Substitutions in a minibinder against gamma-glutamylcyclotransferase

The target is a gamma-glutamylcyclotransferase protein from Gammaproteobacteria.

Target sequence: MFYFAYGSNMLIARLAERVPSVRPAGRAWLVGHQLHFHLSGSDESGKCNVLHTGNDSDIVHGALYELDAERLDRLHAAEGPPYVFLELDVGTPDGVVRAATYRGRPEYLDDALVPFDWYRDFVTHGAREHGLPPDYVARLEGVTTWRDPDEQRAQHNRRILQHQATNVIRDPVRN

Starting binder: QSEKELADEWKKADADSKPEIVLLLLDVIAKEAGISAKEFKEFFEKNGADQVTPDMSAEELVKHLISGARQLRLWKAAQ

The predicted pose of the binder on its target:
Amino acid sequence: MFYFAYGSNMLIARLAERVPSVRPAGRAWLVGHQLHFHLSGSDESGKCNVLHTGNDSDIVHGALYELDAERLDRLHAAEGPPYVFLELDVGTPDGVVRAATYRGRPEYLDDALVPFDWYRDFVTHGAREHGLPPDYVARLEGVTTWRDPDEQRAQHNRRILQHQATNVIRDPVRN
Amino acid sequence: QSEKELADEWKKADADSKPEIVLLLLDVIAKEAGISAKEFKEFFEKNGADQVTPDMSAEELVKHLISGARQLRLWKAAQ
């Protein structure tokens, strides 16, 4: 089964914390939807959601992963109550595929939310990792953020970003 | 001066006037949120000021500042 990620789970290192041994399956896109950072997390920062608009010019880019049933169950448990599971058709360079994804429940949406800097960076780094369009990445880079006042949480998440960027300091043969 | 009036002034302001509009918005938003304006200014300078640019839309600016006030309240409650 395919899983379509459009938020922080586009970054393989971030997804791997929740779901082991994920298999990337290339870039994809969801037509008729807009990407927003308006889903409420428990820290009151903005998390990604896809808002259905029905307008064919509205496109959300993302990544596909191939997941078996066990890994999909782990992912479903990790997404929790703010998100609902559904299956949608997504475009790929090789045609349309059916993919699992998660959409925010309406009661968790708040347009006043702003993401933390590390969360927005998961999305931008993940977008680059899968070769999403440069103009789409530039729009993500333009999203305003707040520095996370929880220093320990910020450092933990920055370590994930640094690990991805440096590829484990390029000496995994010695680990 | 209201949040809406300050947002309208931002749209018209030259770049040299924009820092003062931010300070006035911090005061108004702190009052609306029931938080200390002094603490909110300090929180903003530490955690969010580098995201504010002269080219930012008034809507994005106000959203950014409202989000910051909510973050400060949450952070203080967790201490």

Every structure and binding effect described here is a computer prediction, not a measurement.

1. What does N47V/R70H do to the starting binder? Prediction: the mutant scores far below it and has no reliable placement on the target. In the starting design, binder Asn47 lies against target Trp146 and shares a backbone hydrogen bond with target Arg147, while binder Arg70 forms salt bridges with target Glu44 and Asp110. Histidine is shorter and mostly uncharged, so it may be a poor stand-in for arginine.

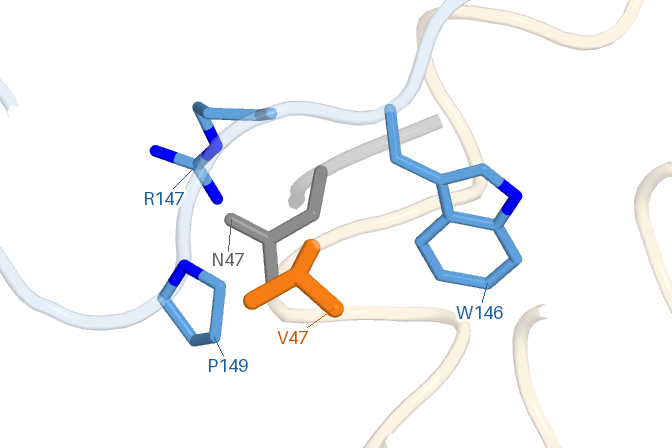
N47V near target Trp146, Arg147 and Pro149, with the old side chain gray, the new one orange and target residues blue. Throughout, dashed lines are the polar contacts of just the one model drawn; only those that persist from model to model count as bonds in the text.

2. How does F44L/H64D compare with the start? Prediction: it ranks far worse, with an uncertain binding position. Binder Phe44 on helix 3 and His64 on helix 4 both touch target Trp146, and His64 also hydrogen-bonds to it. Aspartate would put a charge against that large aromatic ring, a plausible cost.

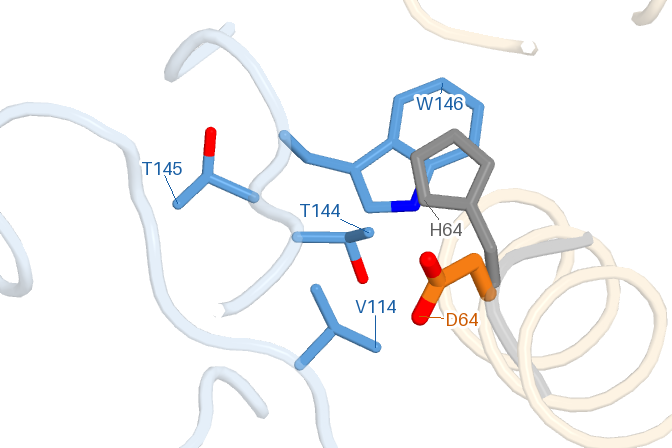
H64D laid onto the earlier design's pose, near target Val114, Thr144, Thr145 and Trp146.

3. What about N47Y/H64L? Prediction: this mutant comes out far ahead and becomes the running best. Tyr47 keeps the backbone hydrogen bond with target Arg147 and covers more of that loop, from Trp146 through to Asp148 and Pro149. Leu64 gives up histidine's side-chain hydrogen bond but stays against target Trp146 and adds Thr144. Burying more nonpolar surface probably helps, though the credit belongs to the pair.

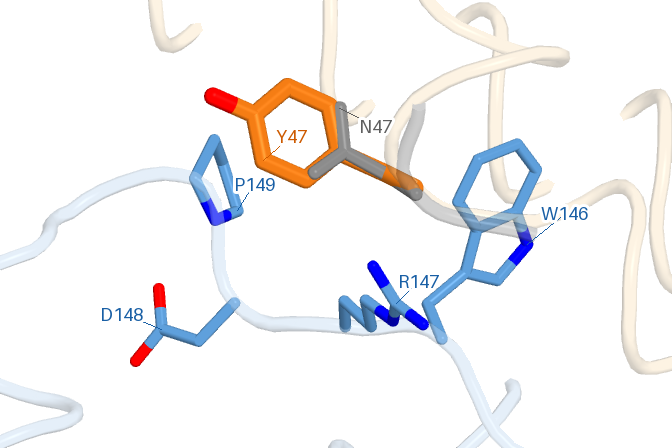
N47Y beside target Trp146, Arg147, Asp148 and Pro149.

4. With Tyr47 and Leu64 carried forward, how does L64I/R70M fare? Prediction: it is expected to bind far worse, and no dependable complex emerges. Methionine cannot keep Arg70's salt bridge with target Asp110. Isoleucine branches closer to the backbone than leucine and may fit less well against target Trp146.

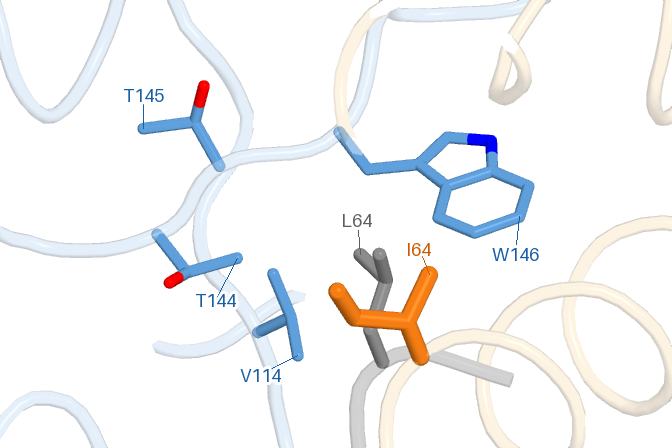
L64I near target Val114, Thr144, Thr145 and Trp146.

5. What happens with Q51P/S67P, in the binder's loop and helix 4? Prediction: the mutant falls far behind the running best. Pro51 touches target Thr144 but loses Gln51's hydrogen bonds to Thr145. Ser67 rests on target Val114 and hydrogen-bonds to Trp146, whereas Pro67 only grazes Ala112 and Val114. Proline may also distort helix 4, which would fit the contacts lost at binder Lys63, Gln71 and Leu74.

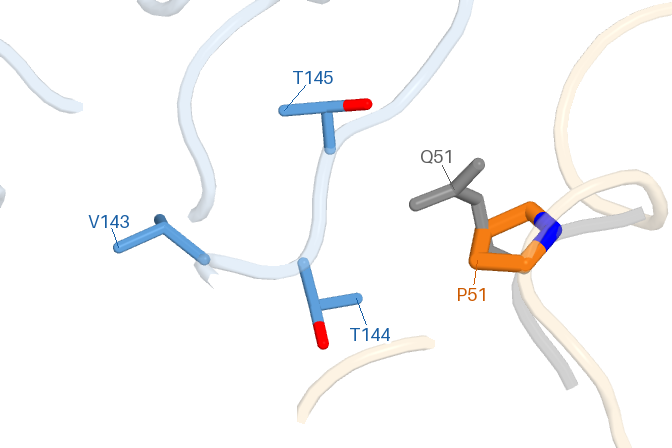
Q51P near target Val143, Thr144 and Thr145.

6. Where does Q51H/L64V land? Prediction: far below the running best. His51 keeps a hydrogen bond to the backbone of target Thr145, but not to its side chain. The shorter Val64 still touches target Thr144 yet loses Trp146, suggesting that reach matters here. Binder Lys46 and Asp50 also let go of target Arg147.

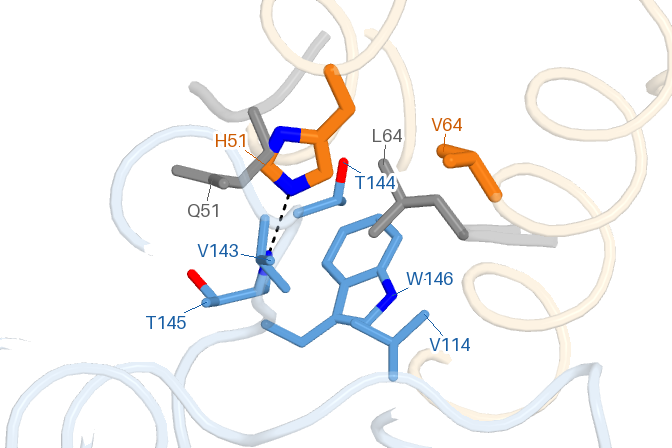
Q51H and L64V with target Val114 and Val143 through Trp146.

7. What is the effect of F44L/R70Q? Prediction: it is expected to weaken binding. Binder Leu44 touches target Trp146 just as phenylalanine does. Gln70 trades the salt bridge with target Asp110 for a hydrogen bond to target Glu44, and a neutral amide may be a weaker partner for this acidic patch.

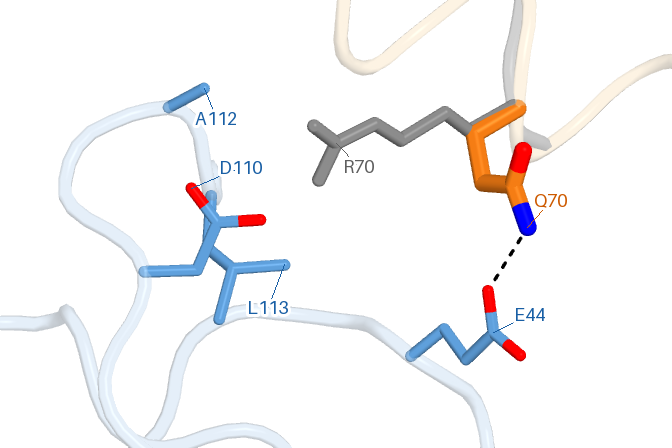
R70Q near target Glu44, Asp110, Ala112 and Leu113.

8. And F44I/K63V? Prediction: the mutant ranks worse than the running best. Binder Ile44 stays in contact with target Trp146. Lys63 hydrogen-bonds to the backbone of target Asp111 and Leu113 and lies along Ala112 and Val114, but Val63 retains only Ala112. Losing lysine's length and amino group is a likely cause.

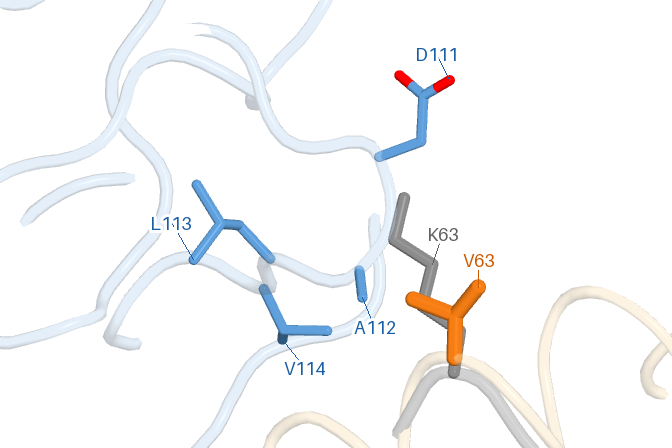
K63V beside target Asp111, Ala112, Leu113 and Val114.

9. How does R70K/Q71S, at neighboring positions of helix 4, turn out? Prediction: it scores far below the running best. Lys70 preserves the salt bridge with target Asp110. Gln71 hydrogen-bonds to the backbone of target Asp43 and Glu44 and leans on Phe116, while Ser71 merely brushes Phe116 and Pro149. Serine seems too short to fill this site.

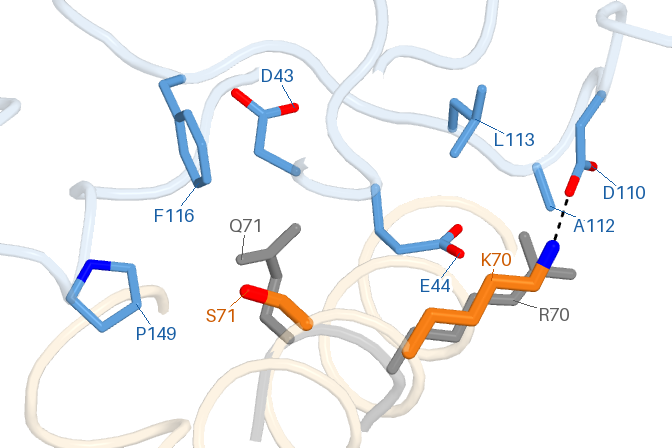
Q71S and R70K with target Asp43, Glu44, Asp110, Phe116 and Pro149.

10. What follows from Y47W/Q71E? Prediction: the mutant is modelled to bind far worse, and its position on the target is unresolved. Glu71 would bring a negative charge close to target Asp43 and Glu44. Tryptophan may also be too bulky for tyrosine's place along the target loop.

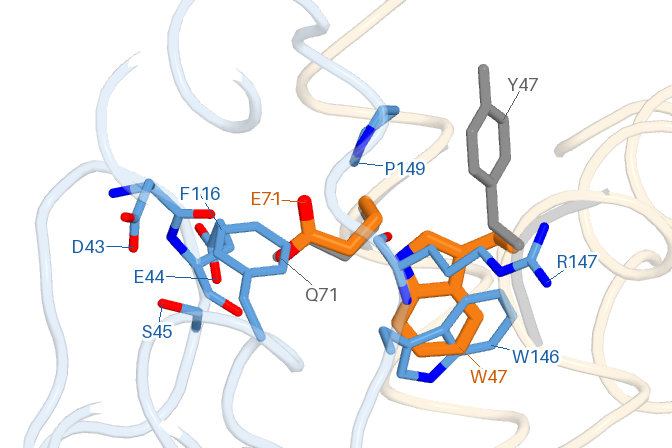
Q71E and Y47W laid onto the earlier design's pose, near target Asp43, Glu44, Phe116, Trp146 and Pro149.

11. How does F44L/Q71M do? Prediction: it scores above the running best and replaces it. Binder Leu44 keeps its contact with target Trp146. Met71 forgoes glutamine's hydrogen bonds but stays against target Glu44 and Phe116 and adds Ser45 and Trp146. A flexible, nonpolar chain plausibly suits this partly aromatic site, although neither substitution is tested alone.

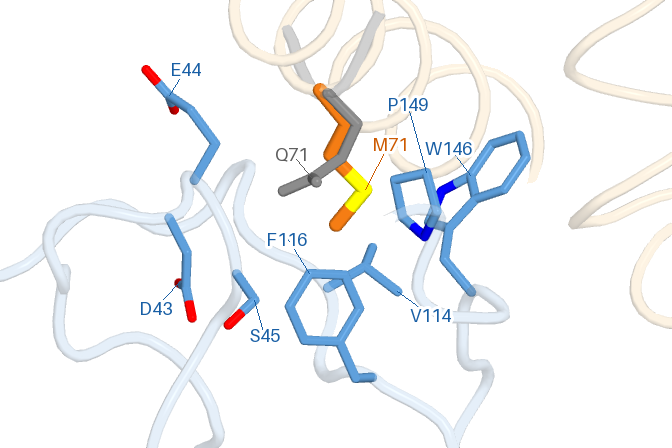
Q71M among target Asp43, Glu44, Ser45, Phe116 and Trp146.

12. With Leu44 and Met71 now in place too, what does K46D/R70H do? Prediction: it comes out far behind. Lys46's backbone hydrogen bond to target Arg147 disappears with Asp46, as does the one from neighboring Tyr47. His70 hydrogen-bonds to target Glu44 but loses the Asp110 salt bridge. The extra negative charge may also be unwelcome on this aspartate-rich surface.

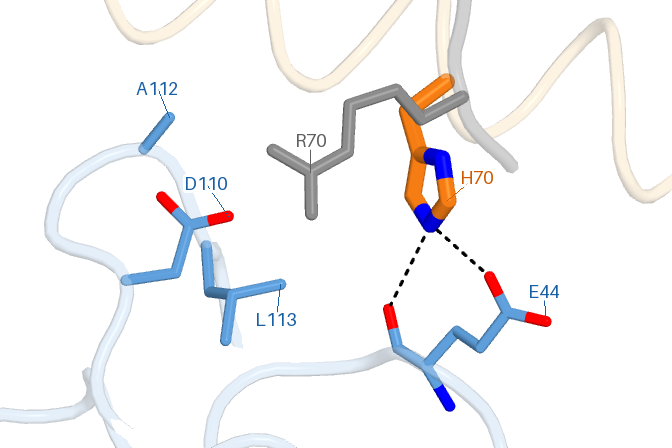
R70H near target Glu44, Asp110, Ala112 and Leu113.

13. What about L44F/S67Q? Prediction: the mutant ranks far worse than the running best. The restored binder Phe44 makes only slight contact with target Trp146. Gln67 keeps serine's contact with target Val114, adds Leu113 and hydrogen-bonds to the backbone of target Glu44 and Val114. Those gains do not explain the drop, though binder Lys63 loses target Val114 and Met71 loses Ser45.

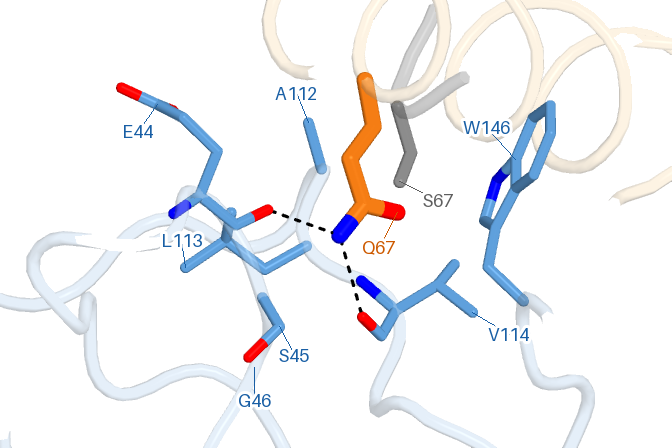
S67Q with target Glu44, Ser45, Leu113 and Val114.

14. How does E32D/S67Q compare? Prediction: it also scores far below the running best, this time without a trustworthy pose. Binder Glu32, on helix 2, has no lasting contact with the target. Suspicion therefore falls on Gln67, which replaces a small residue lying against target Val114.

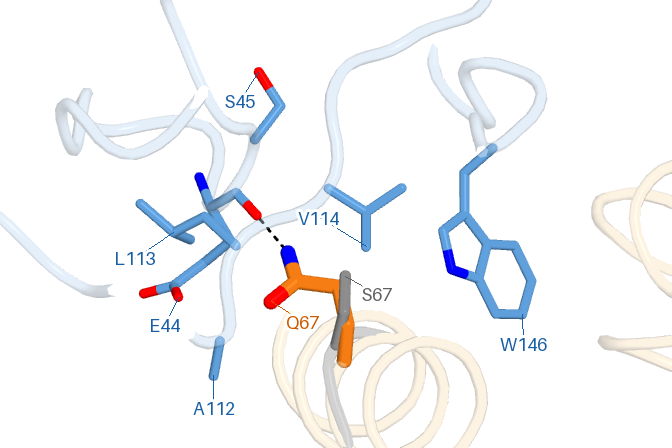
S67Q near target Glu44, Ala112, Leu113, Val114 and Trp146.

15. What comes of A7L/S67Q? Prediction: it is expected to weaken binding greatly. Position 7, on binder helix 1, makes no stable target contact with either side chain. Gln67 again hydrogen-bonds to the target backbone, while binder Arg70 and Met71 lose touch with target Glu44. Since S67Q fares badly with each of these partners, glutamine probably crowds the interface.

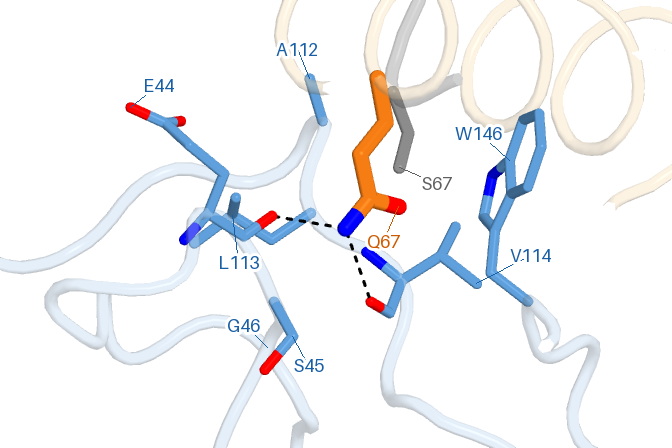
S67Q beside target Glu44, Gly46, Leu113 and Val114.

16. Where does Y47L/R70E rank? Prediction: far worse than the running best, with no convincing docked arrangement. Leucine lacks the broad ring that Tyr47 lays along target Trp146 to Pro149. Glu70 reverses the charge facing target Glu44 and Asp110, likely turning attraction into repulsion.

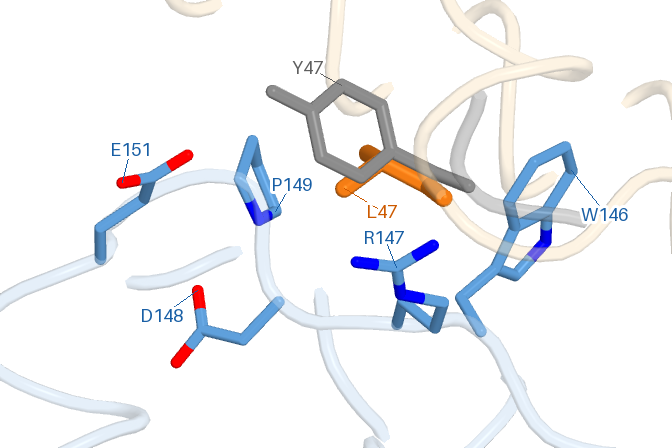
Y47L laid onto the earlier design's pose, near target Trp146, Arg147, Asp148 and Pro149.

17. What does K46R/L64R do? Prediction: the mutant comes out far behind, and its placement is uncertain. Binder Lys46 contacts target Arg147 through a backbone hydrogen bond, which arginine could in principle keep. Arg64 looks more disruptive, as it puts a long, charged side chain where leucine sits against target Trp146.

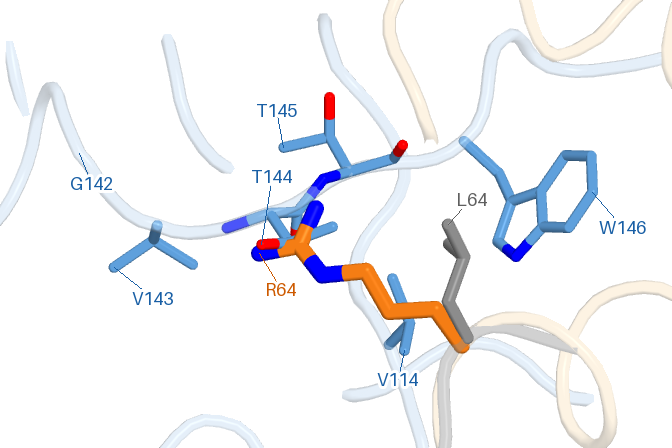
L64R laid onto the earlier design's pose, near target Val114, Thr144, Thr145 and Trp146.

The best design overall is mutant 11, which carries F44L/N47Y/H64L/Q71M. It is predicted to bind far better than the start, and its interface is modelled with confidence.

Final binder: QSEKELADEWKKADADSKPEIVLLLLDVIAKEAGISAKEFKEFLEKYGADQVTPDMSAEELVKLLISGARMLRLWKAAQ

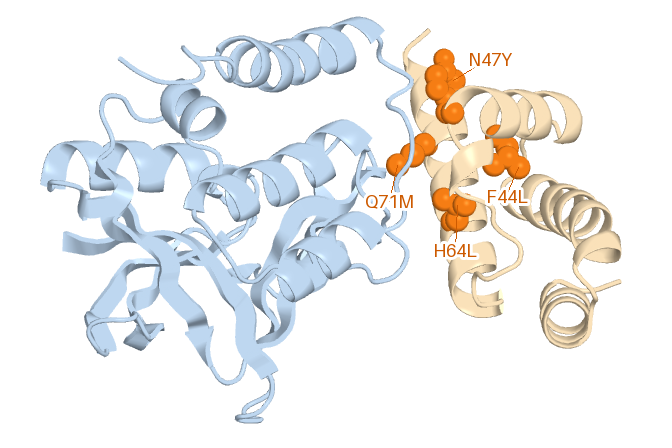
The final complex, with the target pale blue, the binder pale orange and side chains that differ from the start as orange spheres.

What does this target want from a binder? Because the substitutions come in pairs, preferences at single positions are inferences. The predictions favor a largely nonpolar cradle around target Trp146, built from binder Phe43, Leu44, Tyr47, Leu64 and Met71. Position 47 does best with tyrosine spread along the target loop, position 64 with leucine, and position 71 with a long, uncharged side chain that reaches target Phe116. Binder Leu74 and Trp75 extend the contact to target Asp43 and Glu44, and to Pro149 and Asp150, respectively, but are never varied.

Around this core, the predictions favor keeping the polar anchors: binder Arg70 paired with target Asp110, Lys63 reaching the backbone of target Asp111, Gln51 at target Thr145, and the backbone hydrogen bonds from binder positions 46 and 47 to target Arg147. Position 67 appears to need a small residue such as serine. The things to avoid are proline or glutamine at 67, charged or beta-branched side chains at 64, shortened ones at 63 or 71, and negative charge facing the target's acidic residues.